A minibinder against the plant Sm-like protein LSm5

The starting design was a 67-residue minibinder that lay against its target with one strand paired to a target strand and a helix packed alongside. The target was U6 snRNA-associated Sm-like protein LSm5, from Magnoliopsida.

Target sequence: MSHNPSQLLPAELIDRCIGSKIWVIMKGDKELVGTLKGFDVYVNMVLEDVTEYEITAEGRRITKLDQILLNGNNIAILVPGGSPDPE

Starting binder sequence: LKVEDYLLSIFSSHPNAEKLLEKIIREVSKKDFSSLREMVREIKKIIDESDLKDKVINLVVRKKFLQ

A model of the two together, with the target as the first chain:
């Protein structure tokens, strides 16, 4: 496991989001907004009440999910309190 | 809306991660965005054009007012 030892863990920045909405930008063309229920040191995350946005050849696809587990390796950007809408 | 109103933190073991963060801040600070989504889209574009897009990185974008 590798992270900069002179840098605070991502957990300190993310921890304040537990119980609140977080906007997650995946490395592909997927984005999610959900309520952060928990995470680990690898930034694997459990989200609830999730709206998934996916860009496909047929346009933007929106899917509602109750609860999902995200692998931290697939996450590019985390935006506490943000939203991919209104555009 | 300007990047200087947000706290950006990058968490990665890759040696180029700090340089990528510096590039993001430099490129994004040149612009004024109408929304957070537009700023985040520009950041993602820079990441996707970088040699780190397939590596383990976690960029956190947080308003300075968030708890």

In the binder's second strand, L59 and V61 made backbone hydrogen bonds to the target's A76–L78 stretch, while V60 rested on target L13, L78 and P80. The binder's second helix laid L36, V40, I43, K44 and I47 across a hydrophobic surface formed by target W23, I25 and I77, and binder R37 made a salt bridge with target E31. From the binder's first strand, F11 reached target P10. All structures and binding outcomes here were predicted by computer, not measured. Each variant carried one substitution and was compared with its parent, the best design up to that point.

1. F11Y was predicted to leave binding about the same. The ring stayed on target P10, and the tyrosine also reached target V43 and hydrogen-bonded to the backbone of V41. Elsewhere, binder N58 gained a hydrogen bond to the target I75 backbone, while binder K44 came off target I77. These changes brought no clear net advantage, and F11 stayed.

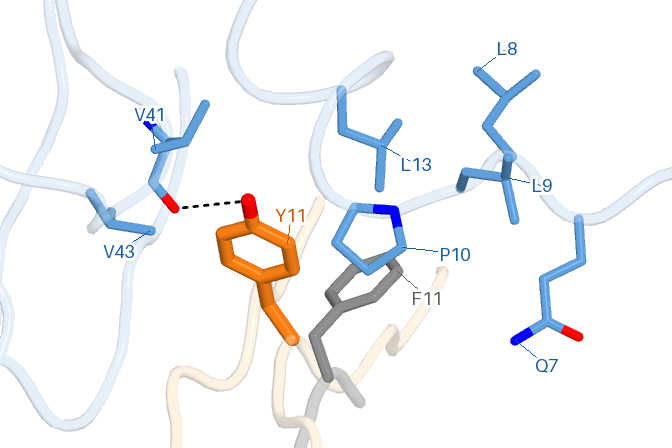
Binder F11Y near target P10, V41 and V43, with the old side chain gray, the new one orange and target residues blue. Dashes in these pictures mark polar contacts in a single prediction; only those that persist from model to model count as bonds in the text.

2. F65Y made no appreciable difference to predicted binding. Neither ring held a steady contact with the target from this binder loop, so the added hydroxyl apparently had nothing to engage. The parent was kept.

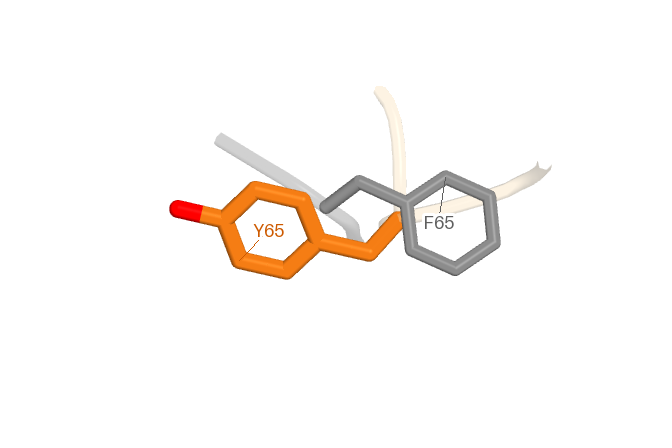
Binder F65Y, with no target residue close enough to be drawn.

3. With L36E, predicted binding was essentially unchanged. Glutamate lay against target W23 as leucine had, presumably through its methylene groups, although neighboring binder R37 lost its hydrogen bond to the target P84 backbone. This helix position tolerated a charge, but the substitution was not carried forward.

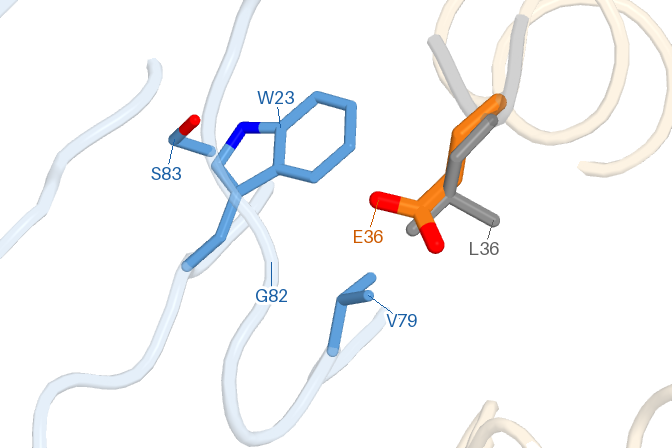
Binder L36E beside target W23 and V79.

4. L59V was predicted neither to boost nor to diminish binding. This strand residue held target A76 and L78 through its backbone, and valine made the same hydrogen bonds, which probably explains why the side chain mattered little. Leucine was retained.

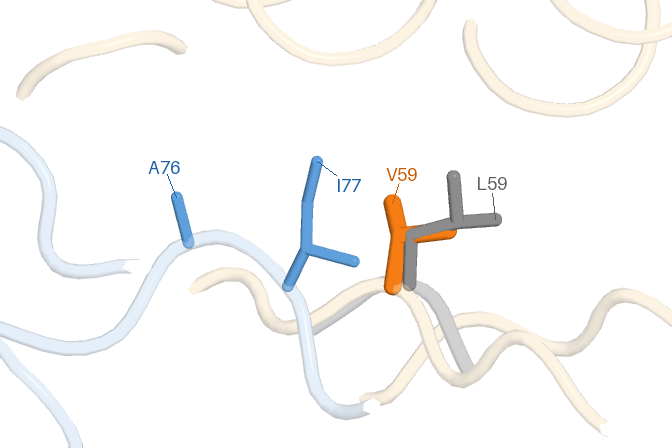
Binder L59V alongside target A76 and I77.

5. L7A also left predicted binding level with the parent. The leucine, in the first strand, had only grazed target L13, and alanine made no lasting contact. There seemed to be little to lose in this pose, and the parent stood.

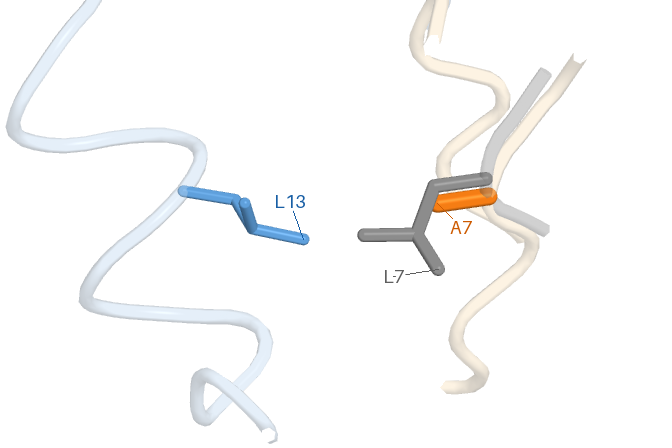
Binder L7A near target L13.

6. For K53R, the prediction was again no real change. Lysine and arginine both offered a long, positive side chain, and each merely brushed target K27 from a binder loop. Binder R37 lost its hydrogen bond to target P84 and binder K44 its packing on target I77, without evident cost. K53 remained.

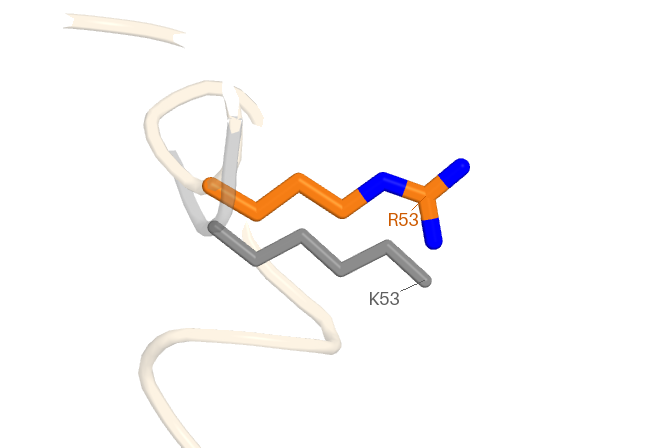
Binder K53R, with no target residue near enough to show.

7. N58I was predicted to boost binding. Asparagine in the second strand had touched only target V43, whereas isoleucine kept that contact and extended to target G72, I75 and L78. A branched hydrocarbon probably suited this largely nonpolar patch better than an amide, which is costly to bury without hydrogen-bonding partners. This variant became the parent.

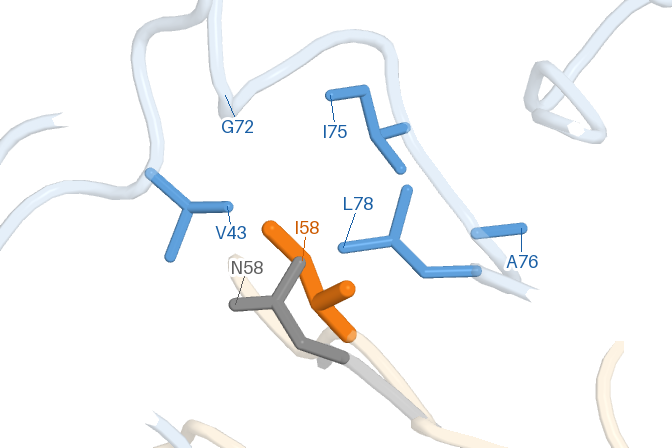
Binder N58I among target V43, G72, I75 and L78.

8. R62L was predicted to diminish binding sharply. In the parent, the arginine had lain against target L13 and P80, despite the nearby positive charge of target R16. Leucine touched target G81 instead, and the binder shifted, pulling its F11 off target P10 and V43. Arginine's long reach may have helped hold the pose, outweighing any repulsion. R62 was kept.

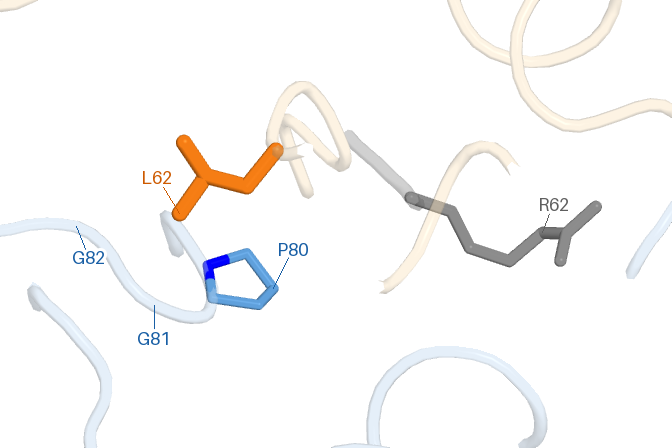
Binder R62L near target P80, G81 and G82, with the old binder laid onto the new pose.

9. K55Q had little effect on predicted binding. This loop residue hydrogen-bonded to target K27 through its own backbone, and glutamine preserved that bond. Removing the positive charge offered no apparent benefit, so the parent continued.

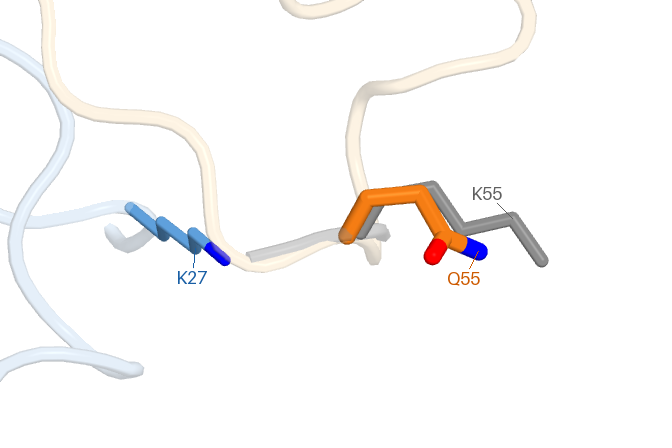
Binder K55Q beside target K27.

10. Predicted binding held steady with V40Y. Tyrosine retained valine's contacts with target W23, I25 and I77 and added packing and a hydrogen bond to target E31. The pose moved, however, and binder R37 left target W23 while binder K44 left target A76. Gains and losses may have cancelled, and the variant was set aside.

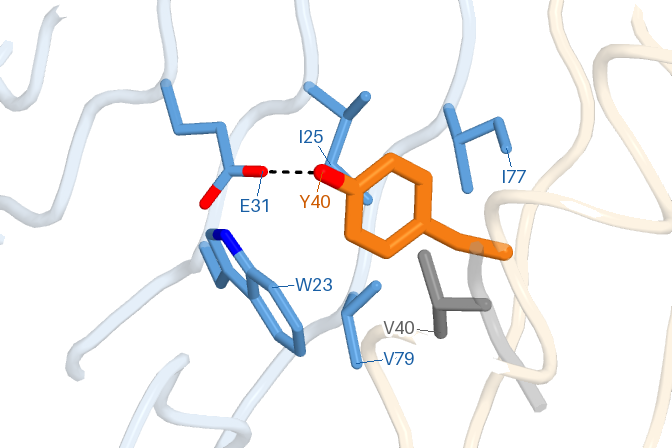
Binder V40Y with target W23, I25, E31 and I77.

11. K44L was predicted to diminish binding greatly. Lysine had run along target I25, K27, A76 and I77 and hydrogen-bonded to the K27 backbone. The variant could not be placed reliably on the target, so its contacts could not be interpreted. Leucine plausibly lacked the length and polar tip needed to anchor the helix, and K44 stayed.

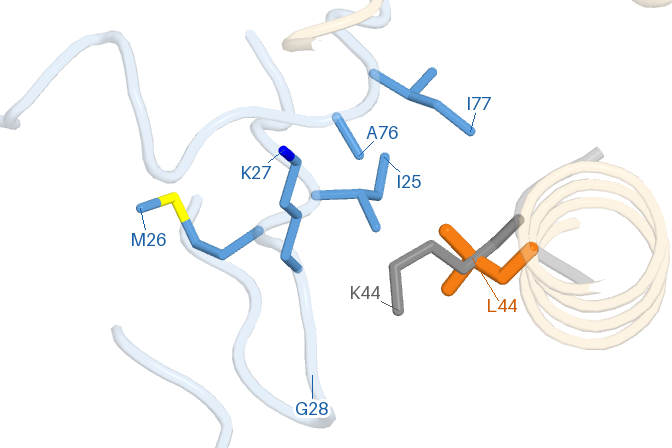
Binder K44L with target I25, K27, A76 and I77.

12. V61I came out about even with the parent in predicted binding. The backbone pairing with target L78 survived, and the extra carbon reached target I77, but binder V40 lost its own contact with that residue. This looked like one hydrophobic contact traded for another, and valine was retained.

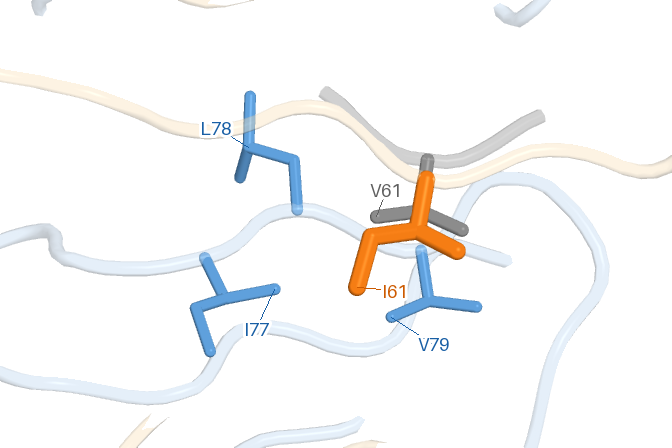
Binder V61I alongside target I77, L78 and V79.

13. F65Y, now made on the parent carrying N58I, was predicted to boost binding. Phenylalanine had found no stable partner, but tyrosine settled against target G81 and the pose shifted. Binder D54 replaced K55 in the backbone hydrogen bond to target K27, and binder I57 took up target V43 and I75 as binder I58 left V43 and G72. The pattern suggested that the second strand had slid by one residue along its partner. Since F65Y had been neutral in the starting design, its benefit appeared to depend on I58. The variant became the new parent.

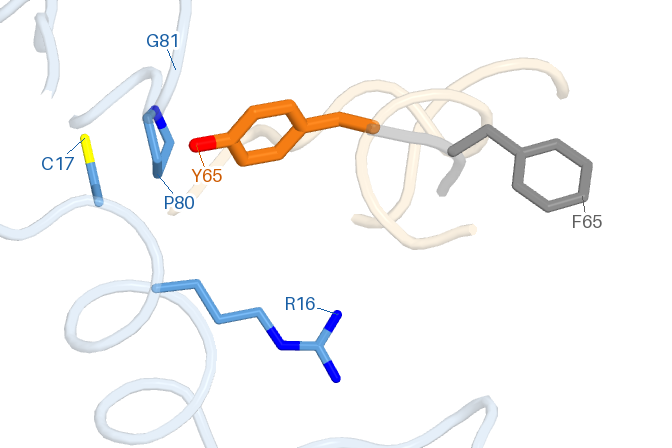
Binder F65Y near target R16, C17, P80 and G81.

14. F11Y, revisited with N58I and F65Y in place, was predicted to boost binding further. Phenylalanine already sat against target P10, A11, I14 and V43, and tyrosine kept all of these while adding a hydrogen bond to the target V41 backbone. The same bond had brought no gain in variant 1, so it may have been worth more once the ring was better enclosed. Binder V40 and L59 gave up some packing, but the substitution was carried forward.

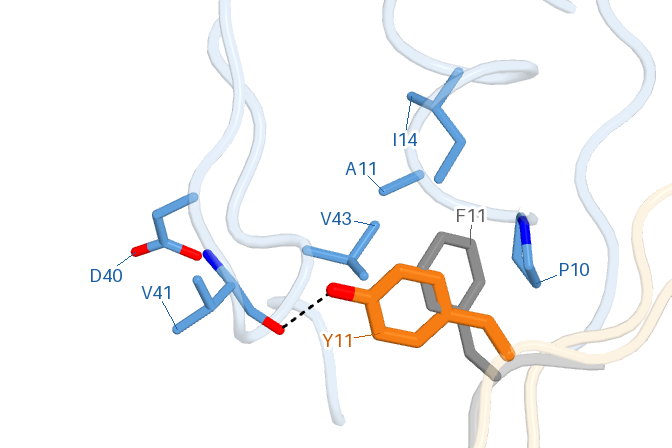
Binder F11Y among target P10, A11, I14, V41 and V43.

15. V60Y was predicted to diminish binding by a wide margin. Valine now paired with the backbone of target L78, whereas tyrosine lost that pairing and only skimmed target P80. The binder moved, its L59 took over the pairing, and its Y11 came away from target A11 and I14. The bulky ring probably could not fit the parent's strand alignment, and the variant was dropped.

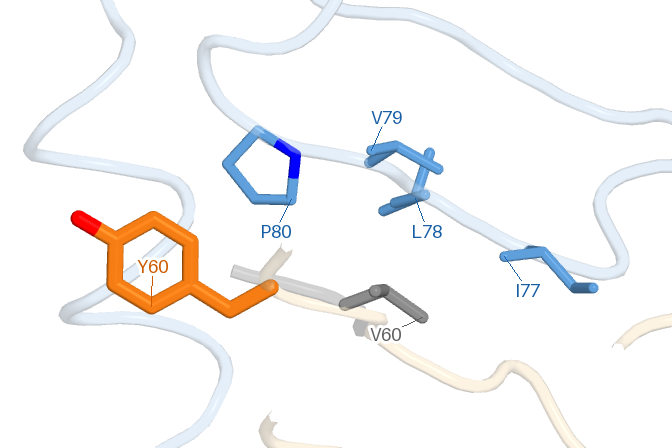
Binder V60Y beside target I77, L78, V79 and P80.

16. V61L, too, strongly diminished predicted binding. Valine had rested on target P80, but leucine moved to target V79 and paired with the L78 backbone. Binder K55 and I58 resumed their former contacts with target K27 and V43, as though the strand had slipped back. Isoleucine had been tolerated here in the earlier alignment, so the cost may have reflected the newer pose, the loss of β-branching, or both. V61 was kept.

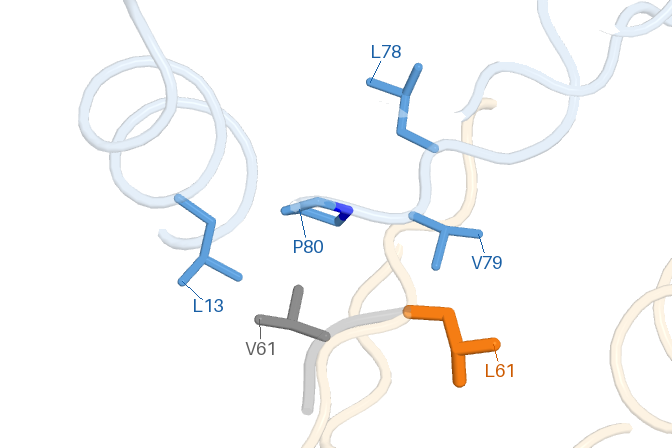
Binder V61L with target L13, L78, V79 and P80.

17. L66N was predicted to diminish binding severely. From its loop, leucine had covered target L13 while its backbone hydrogen-bonded to target R16. Asparagine maintained neither contact, binder Y65 lost target P80 and G81, and binder Y11 lost target I14. The hydrophobic side chain seemed to pin the whole loop in place, and it was retained.

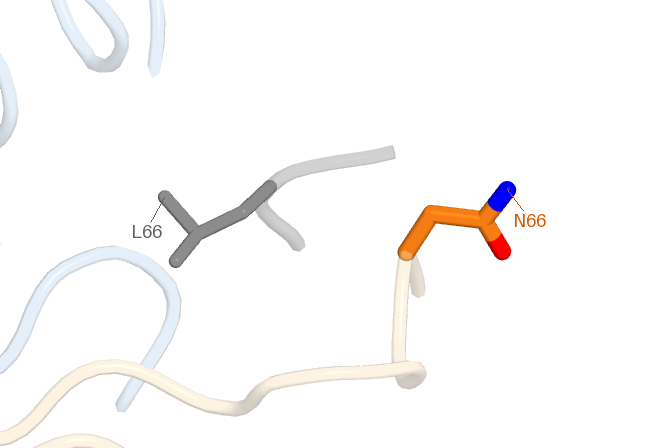
Binder L66N, with the old binder laid onto the new pose and no target residue close enough to be drawn.

18. D54Q left predicted binding much as it was. Glutamine gave up aspartate's salt bridge with target K27 but kept the backbone hydrogen bond to it, and binder L59 gained a contact with target L13. The charge pair was apparently dispensable, and the parent stood.

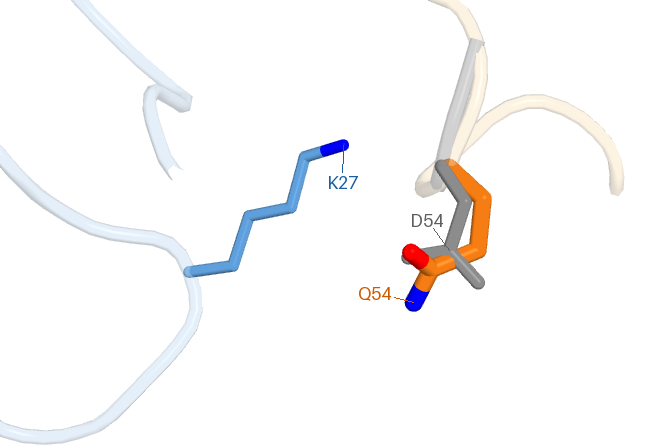
Binder D54Q beside target K27.

The best design was variant 14, which combined N58I, F65Y and F11Y. Together they were predicted to boost binding greatly over the start, and the interface was modelled with confidence.

Final binder sequence: LKVEDYLLSIYSSHPNAEKLLEKIIREVSKKDFSSLREMVREIKKIIDESDLKDKVIILVVRKKYLQ

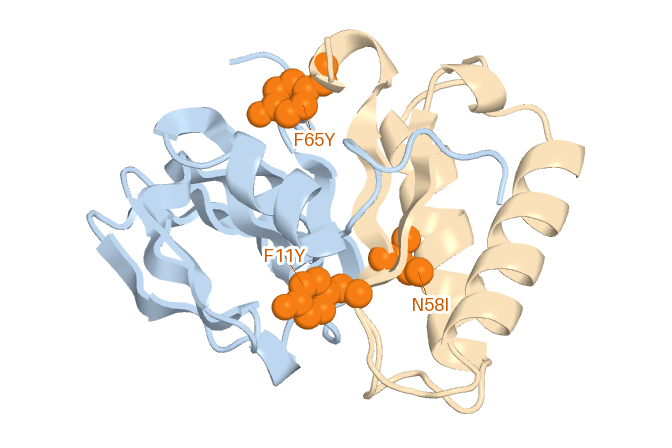
The final complex, with the target pale blue, the binder pale orange and the side chains that differ from the start as orange spheres.

Against this target, the predictions favored a paired strand with hydrophobic side chains around it. Binder I58 and V60 supplied the backbone hydrogen bonds to the target's A76–L78 stretch, while the aliphatic I57, L59 and V61 covered target P10, I14, V43, I75, L78 and P80. Alongside, the binder helix presented mostly nonpolar residues to target W23, I25 and I77, with the long K44 bonding to the target K27 backbone. Tyrosine was favored at binder position 11, where it both packed and reached the target V41 backbone, and at 65, against target P80 and G81, with the hydrophobic L66 next to it on target L13. Both tyrosines helped only after other substitutions, so a neutral change could be worth revisiting in a new parent.

The predictions disfavored leucine in place of the long, basic K44 or R62 of the binder, tyrosine at 60 or leucine at 61 in place of compact valines, and a polar asparagine at 66. The charge changes tried at binder positions 36, 54 and 55 made little difference. Close nonpolar packing and hydrogen bonds to the target backbone appeared to matter most.